Biochemist: How does a nanobody grip a patch that mixes greasy side chains, positive charges and exposed backbone? That is the problem posed by this site on an SCP2 domain-containing protein from Bacillales.

The target sequence is: MEEIKKLFTEIDGALKDNPEQVKGVQAVYQFNFHEDESTVFQLVLNGENSYTTEGKKESPDCTLTMLKEDFLAMAKGELNGTRAFMSGRLRIKGNMGLALKLQSILATYNQTKNL

The starting nanobody is: QVQLVESGGGLVQPGGSLRLSCVASGFTYSPYTGATSGWFRQAPGKEREGLSRIFSFEGALTSYSDSVKGRFTISRDNAKNTVYLQMNSLKPEDTAVYYCARSEFNALSEKEFEYWGQGTQVTVSS

In silico complex, binder last:
């Protein structure tokens, strides 16, 4: 769990340092993990006011459920989101267009030297 | 609450065709979700068998079991909240109760489907 908290903290910092990649984007993503259903994280995209948080703070538009290891791999660009969805490693409830956009956003931040 | 109602079953001769319908109610149907609809069947004395799946996402992906691939086609009509199974070249071995099922996420296995219809009988006999 500490690795997941660290990753979301890093994502939060990246959103504040480089908000251009989420300019004009409004979406609430929720992340659930098979290993610990009681702990959730959210990524709230609202342009320059984007942030991450532990816990459910907003109603999610897109809920992603996967293993912690798979989430870390996906954030590093080591696990393809479309393949994970097709194989069931990534479960998606809600807006699929937002799920696809998330993959693009994470890839952009990986280019700015490692999430 | 979500309900699924199958229709279109009946008696048909070998080589014939049937089109099953599965009408859903109790939710707002959307082509942009990860939801999954599927068709299953159960013959007497056998375990229930998955036949086909379709994701709700626009540009939907479909899959088929080897036993029906090339003969059966899954499709959907979002405006009518209906999923179809077109069954062609029917064989006596296709005789079974056919069930539609749905999940709010991308379900792959039978146990992941959350909602089930009552079933409709298909009998293929001379």
């Amino acid at each position: 769990m500490e690795e997941i908290k660290k990753l979301f903290t890093e994502i939060d910092g990246a959103l504040k340092d480089n908000p251009e990649q989420v300019k004009g984007v409004q979406a609430v993503y929720q992340f659930n993990f098979h290993e610990d259903e009681s702990t959730v994280f959210q990524l709230v995209l609202n342009g320059e006011n984007s942030y991450t948080t532990e816990g459910k703070k907003e109603s999610p538009d897109c809920t992603l459920t996967m293993l912690k290891e798979d989430f870390l791999a996906m954030a590093k660009g080591e696990l393809n989101g479309t393949r994970a969805f097709m194989s069931g490693r990534l479960r998606i409830k809600g807006n699929m267009g937002l799920a696809l956009k998330l993959q693009s956003i994470l890839a952009t931040y990986n280019q700015t030297k490692n999430l | 609450q979500v309900q699924l109602v199958e229709s279109g079953g009946g008696l048909v001769q070998p080589g014939g065709s049937l089109r099953l319908s599965c009408v859903a109610s109790g939710f707002t149907y959307s082509p942009y979700t990860g939801a999954t609809s599927g068709w299953f069947r159960q013959a007497p004395g056998k375990e229930r068998e998955g036949l086909s799946r379709i994701f709700s996402f626009e540009g939907a992906l479909t899959s088929y079991s080897d036993s029906v691939k090339g003969r059966f086609t899954i499709s959907r009509d979002n405006a009518k909240n209906t999923v179809y199974l077109q069954m062609n070249s029917l064989k006596p071995e296709d005789t079974a109760v056919y069930y539609c099922a749905r999940s709010e996420f991308n379900a792959l296995s039978e146990k992941e489907f959350e909602y089930w219809g009552q079933g409709t009988q298909v009998t293929v006999s001379s």

Structural biologist: The structures and binding effects here are all computed, and would take experiments to confirm. Numbering runs sequentially along each chain, with no antibody scheme. The target presents helical Phe85, Met86 and Met96, a strand running through Arg91, Ile92 and Lys93, and loop residues including Gly88, Leu90 and Gly94. Each mutant is compared with its parent, the best design up to that point.

Biochemist: Take p.Tyr32Phe/p.Leu61Ile. The binder's Tyr32, in CDR1, shares a backbone hydrogen bond with target Met96, and Leu61, in CDR2, rests against target Met86. What happens?

Structural biologist: The pair is predicted to weaken binding greatly, and the nanobody cannot be placed reliably on the target. Both changes look conservative, removing a hydroxyl and moving a branch point, and I cannot tell which is responsible.

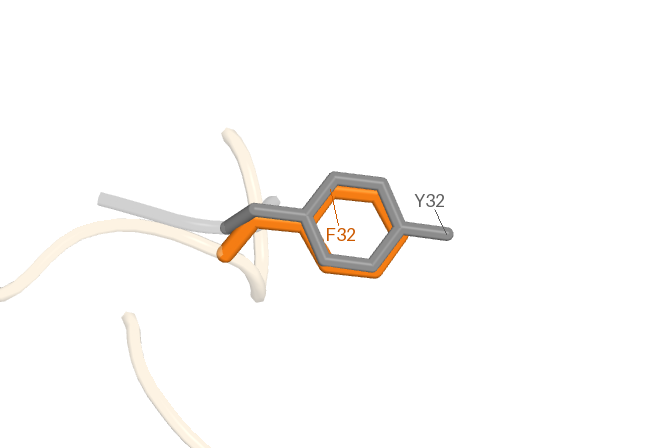
The p.Tyr32Phe change, with the old side chain gray and the new one orange; target residues, blue in close-ups, are too distant to appear here. Each close-up shows one of several predicted models, with close polar atoms joined by dashes; the description keeps to bonds found in a majority of the models.

Biochemist: In CDR3, Glu104 lies against target Lys93. How does p.Glu104Met fare?

Structural biologist: It is predicted to bind far worse, with no dependable model of the complex. Methionine keeps a long side chain but drops the negative charge, so I infer that an acid suits the neighbouring lysine.

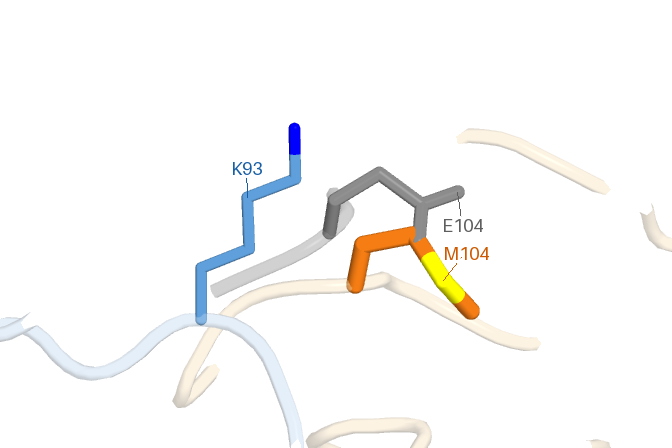
The p.Glu104Met change beside target Lys93.

Biochemist: Asn106, also in CDR3, hydrogen bonds to the backbone of target Phe85, Leu90 and Ile92, and leans on Phe85. What about p.Asn106Asp?

Structural biologist: Predicted binding is much weaker, and the new contacts are uncertain. Aspartate has nearly the same shape, but its charged side chain cannot donate hydrogen bonds. The target backbone probably needs the donor that the amide supplies.

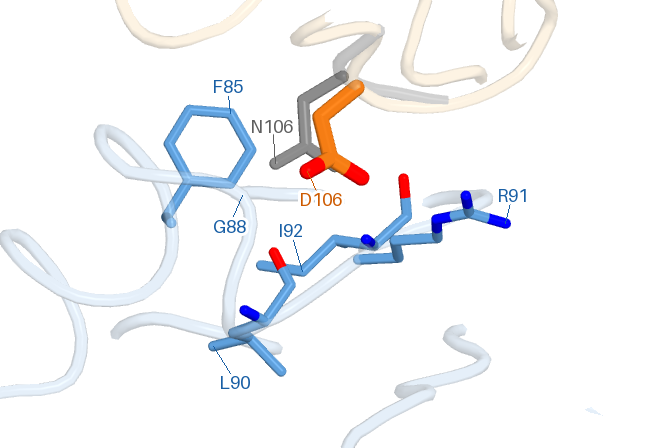
The p.Asn106Asp change overlaid on the parent's pose, with target Phe85, Leu90 and Ile92.

Biochemist: And p.Phe57Trp/p.Asn106Met? That alters the same asparagine along with CDR2's Phe57, which touches target Met96 and Leu100.

Structural biologist: This mutant is predicted to bind far worse and has no trustworthy placement. Methionine cannot reproduce the amide's hydrogen bonds, which may be explanation enough, although the larger ring at 57 could contribute.

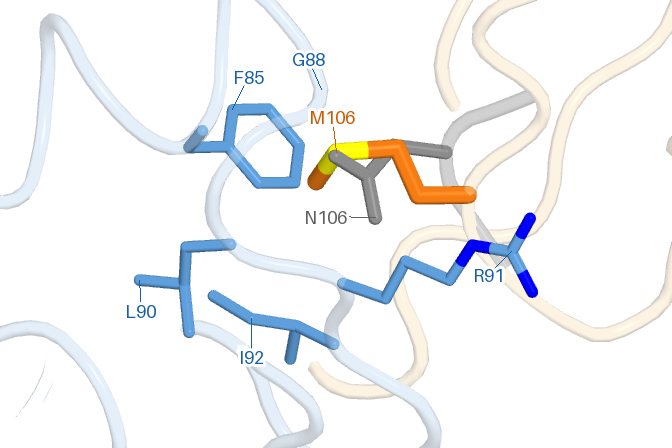
The p.Asn106Met change overlaid on the parent's pose, near target Phe85, Leu90 and Ile92.

Biochemist: CDR3's Glu112 forms a salt bridge with target Arg91. What does p.Glu112Asp do?

Structural biologist: It is predicted to weaken binding, though less severely than the preceding changes. The bound geometry is unclear. Aspartate keeps the charge but is one methylene shorter, so it may struggle to reach the arginine.

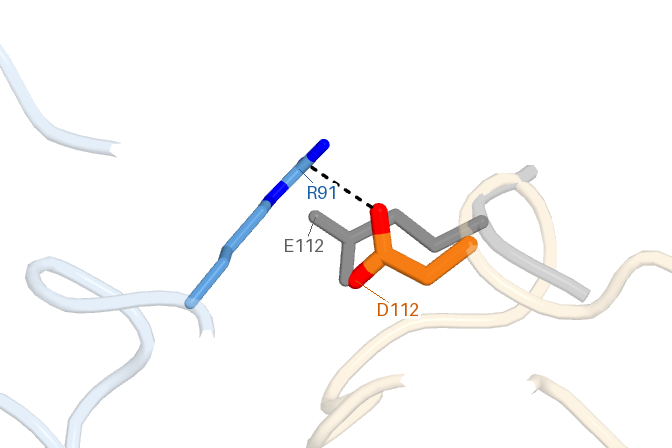
The p.Glu112Asp change beside target Arg91.

Biochemist: Consider p.Tyr32His/p.Glu112Gln, at the binder positions that bond to the backbone of target Met96 and pair with target Arg91.

Structural biologist: A large loss of binding is predicted, without a reliable structure to inspect. Glutamine has glutamate's length but cannot form a salt bridge. That is a plausible cost, though its effect cannot be separated from the histidine's.

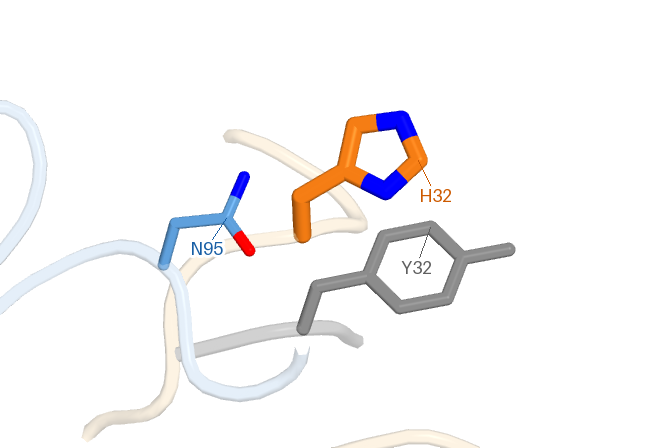
The p.Tyr32His change near target Asn95.

Biochemist: What if p.Asn106Pro replaces the binder's asparagine and its bonds to the target backbone?

Structural biologist: Proline is predicted to weaken binding sharply, leaving the arrangement of the complex unresolved. It has no side-chain amide and restricts the backbone, so it could both remove hydrogen bonds and distort CDR3. The starting design is still the parent.

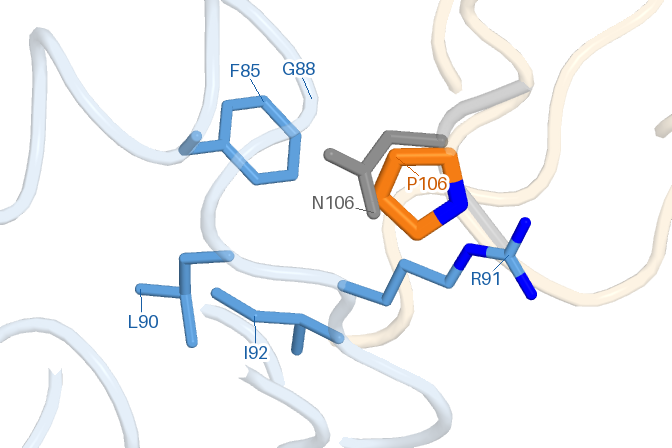
The p.Asn106Pro change overlaid on the parent's pose, among target Phe85, Leu90 and Ile92.

Biochemist: How about p.Tyr32Asn alone, where the binder's tyrosine has that backbone bond to target Met96?

Structural biologist: This mutant is predicted to bind better and becomes the parent. Asn32 makes the same backbone bond, so the contacts do not explain the gain. A small polar residue might suit the loop's conformation, and the aromatic ring is evidently dispensable.

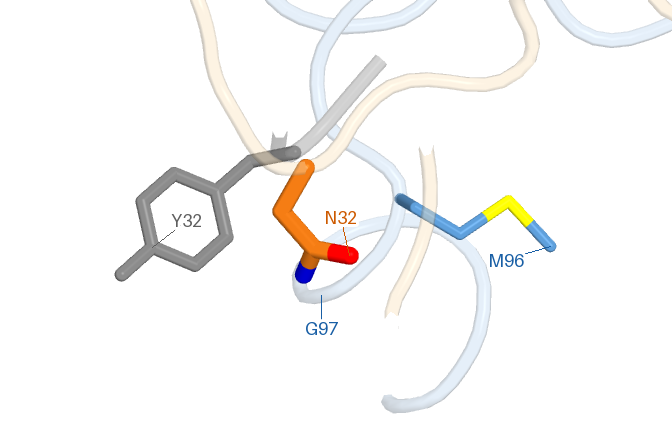
The p.Tyr32Asn change with target Met96 and Gly97.

Biochemist: In this parent, CDR3's Leu108 sits against target Ser87 and Gly88. What follows from p.Leu108Ser?

Structural biologist: Predicted binding is about the same. Serine only grazes those two residues, while the binder's Phe105 picks up contact with target Lys93. Either leucine contributes little here or the new contact offsets its loss. The parent keeps Leu108.

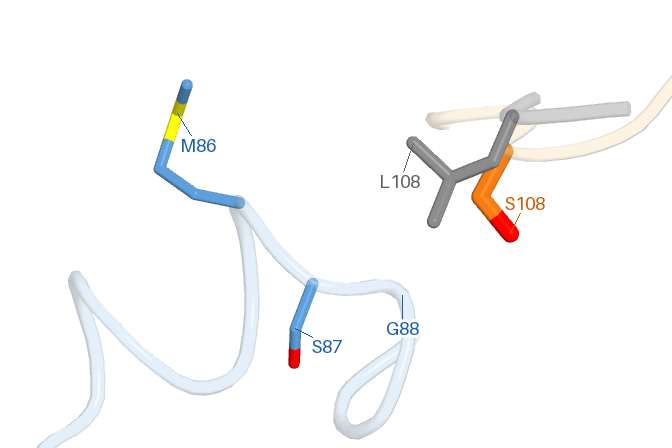
The p.Leu108Ser change beside target Met86, Ser87 and Gly88.

Biochemist: Gly34, in CDR1, makes a backbone-to-backbone hydrogen bond with target Gly94. What is the effect of p.Gly34Leu?

Structural biologist: It is predicted to strengthen binding, and Leu34 is carried forward. The hydrogen bond survives, and the new side chain nestles against target Phe85 and Ile92. It probably covers hydrophobic surface that glycine, having no side chain, leaves unused.

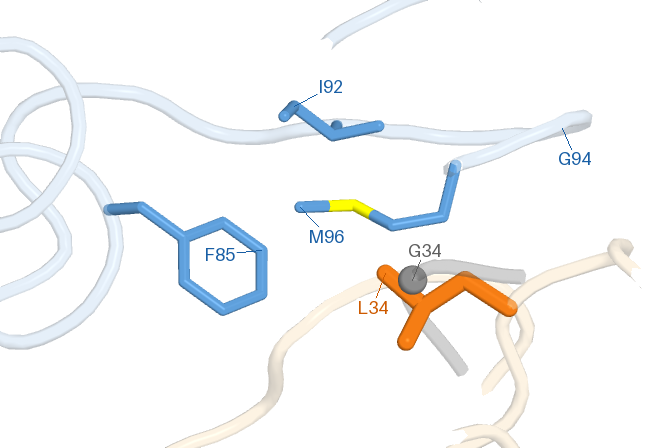
The p.Gly34Leu change with target Phe85, Ile92, Gly94 and Met96.

Biochemist: Now p.Leu61Pro/p.Leu108Tyr. In the current parent, Leu61 touches target Met86 and Leu108 touches target Ser87.

Structural biologist: Together they are predicted to strengthen binding, so both join the parent. Pro61 still meets Met86. Tyr108 lies against target Met86 and Gly88 and hydrogen bonds to the backbone of target Phe85. A ring bearing a hydroxyl seems well suited to this partly greasy, partly polar surface, but neither change appears alone, so the credit belongs to the pair.

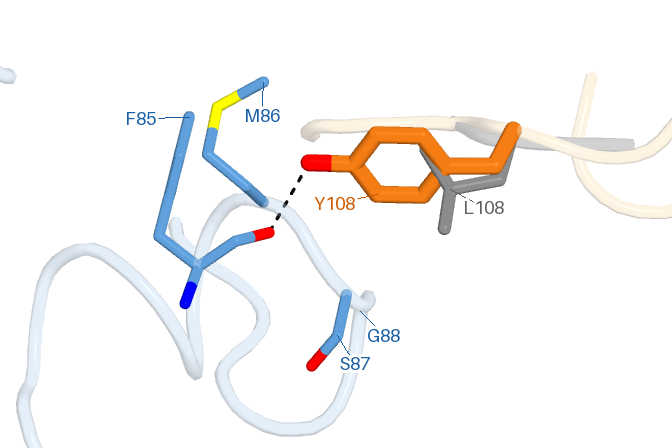
The p.Leu108Tyr change with target Phe85, Met86, Ser87 and Gly88.

Biochemist: The binder's Leu34 contacts target Phe85 and Ile92 and bonds to Gly94. How does p.Leu34Phe compare?

Structural biologist: It is predicted to bind far worse, so leucine stays. Phe34 keeps the backbone bond and the Phe85 contact, but meets target Met96 in place of Ile92. The loss comes despite a new hydrogen bond from binder Tyr108 to the backbone of target Met86. I suspect the rigid ring is too bulky for the space that leucine fills.

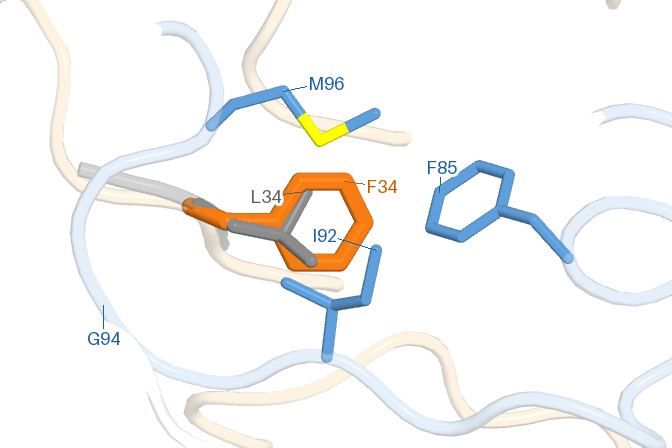
The p.Leu34Phe change with target Phe85, Ile92, Gly94 and Met96.

Biochemist: CDR3's Phe105 rests on target Arg91. What about p.Phe105Trp?

Structural biologist: Binding is predicted to be essentially unchanged, and the parent keeps phenylalanine. Tryptophan spreads across target Thr63, Thr65, Arg91, Ile92 and Lys93, while binder Asn106 gains packing and a backbone hydrogen bond with Arg91. The contacts do not explain why this brings no benefit, but they warn against judging a design by its footprint.

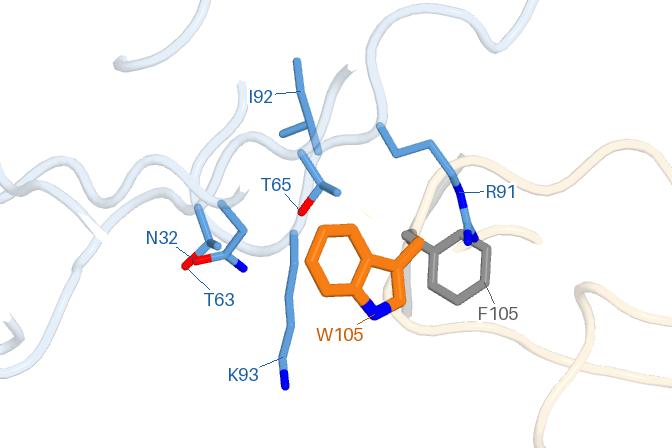
The p.Phe105Trp change with target Thr63, Thr65, Arg91, Ile92 and Lys93.

Biochemist: Take p.Asn106Leu/p.Tyr108Leu. Both binder residues hydrogen bond to the backbone of target Phe85, with Asn106 also bonding to Leu90 and Ile92, and Tyr108 touching Met86 and Gly88.

Structural biologist: The prediction is much weaker binding, with no credible bound arrangement. Leucine side chains cannot make any of those hydrogen bonds, so target backbone groups may be left without partners. How the loss divides between the changes is unknown.

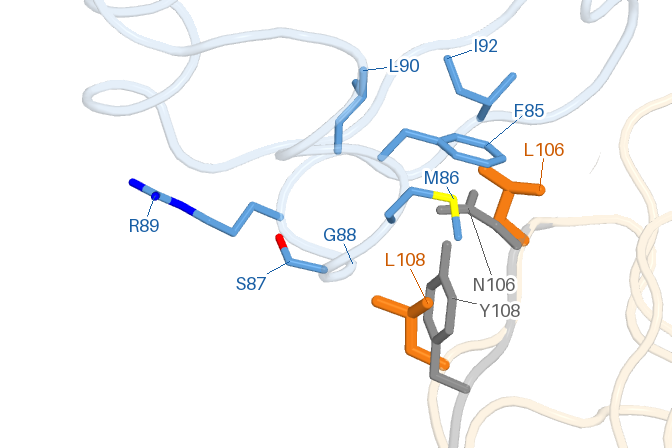
The p.Asn106Leu/p.Tyr108Leu changes overlaid on the parent's pose, with target Phe85, Met86, Gly88, Leu90 and Ile92.

Biochemist: And p.Phe105Arg/p.Asn106Leu? That keeps the binder's Tyr108, but replaces the ring on target Arg91 along with the backbone-binding asparagine.

Structural biologist: It too is predicted to bind far worse, and its contacts cannot be assigned. Losing the amide is the common thread, although placing an arginine near target Arg91 and Lys93 could add charge repulsion.

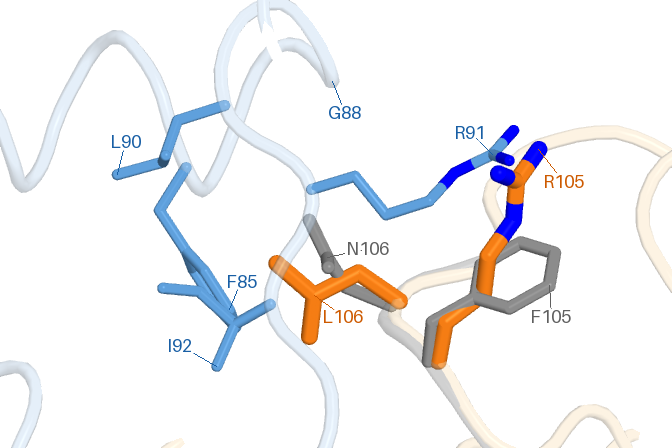
The p.Phe105Arg/p.Asn106Leu changes overlaid on the parent's pose, with target Phe85, Leu90, Arg91 and Ile92.

Biochemist: Besides its hydrogen bonds, binder Asn106 presses against target Phe85. What does p.Asn106Phe give?

Structural biologist: A steep drop in predicted binding, so the parent stands. No placement is convincing enough to read contacts from. Any aromatic packing presumably fails to repay the lost hydrogen bonds, and the ring may not fit.

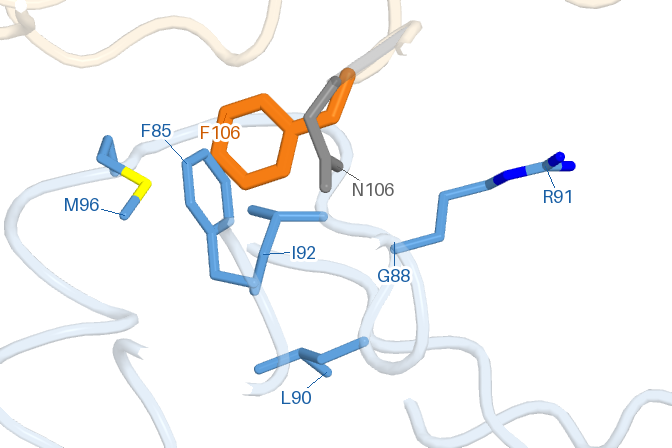
The p.Asn106Phe change overlaid on the parent's pose, with target Phe85, Leu90, Ile92 and Met96.

Biochemist: What about p.Phe105Thr, which swaps the binder's ring on target Arg91 for a small polar side chain?

Structural biologist: It is predicted to bind about as well as the parent, which is retained. Threonine touches target Ile92 and Lys93, and binder Asn106 again adds packing and a backbone hydrogen bond with Arg91. Since threonine, phenylalanine and tryptophan fare alike, side-chain size seems to matter little at 105.

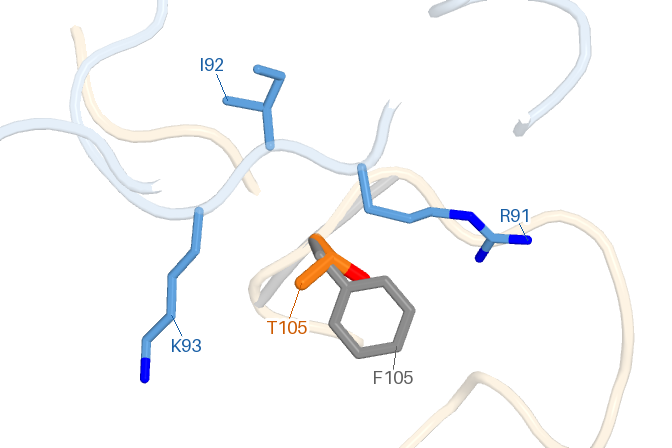
The p.Phe105Thr change with target Arg91, Ile92 and Lys93.

Biochemist: Which design comes out best overall?

Structural biologist: The one carrying p.Tyr32Asn/p.Gly34Leu/p.Leu61Pro/p.Leu108Tyr. It is predicted to bind far better than the start, and its interface is modelled with confidence.

Its sequence is: QVQLVESGGGLVQPGGSLRLSCVASGFTYSPNTLATSGWFRQAPGKEREGLSRIFSFEGAPTSYSDSVKGRFTISRDNAKNTVYLQMNSLKPEDTAVYYCARSEFNAYSEKEFEYWGQGTQVTVSS

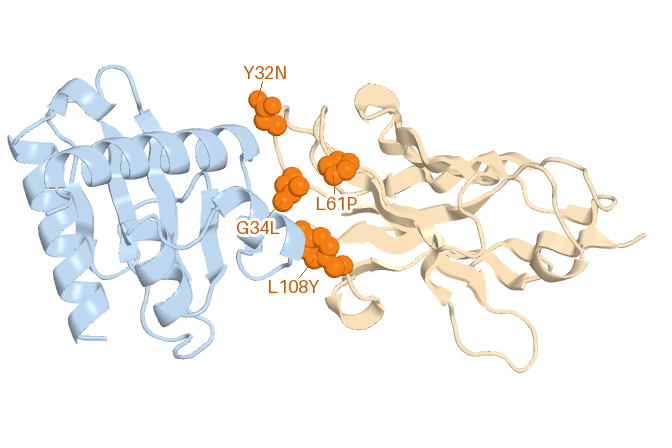
The whole final complex, with the target pale blue, the binder pale orange and the side chains that differ from the start as orange spheres.

Biochemist: So what does this target want from a binder?

Structural biologist: The predictions favor precise polar contacts with well-fitted hydrophobic packing around them. The clearest preference is for asparagine at binder position 106, bonding to the backbone of target Phe85, Leu90 and Ile92. Glutamates are favored at 104 and 112, where in the final model they form salt bridges with target Lys93 and Arg91, respectively.

In CDR1, the predictions favor asparagine at 32 and leucine at 34. Their backbones bond to target Met96 and Gly94, while the leucine covers target Phe85 and Ile92. Binder Pro61 and Tyr108 are favored as a pair around target Met86. Binder Phe55 and Phe57 also line the patch formed by target Phe85, Met86 and Met96, though no mutant isolates their contribution. Position 105 is tolerant of size, and extra contact there brings no predicted gain.

The changes to avoid, on these predictions, are replacing Asn106, even with the similarly shaped aspartate, trading the charge at 104 for a hydrophobic chain, shortening the acid at 112, and enlarging Leu34 to phenylalanine.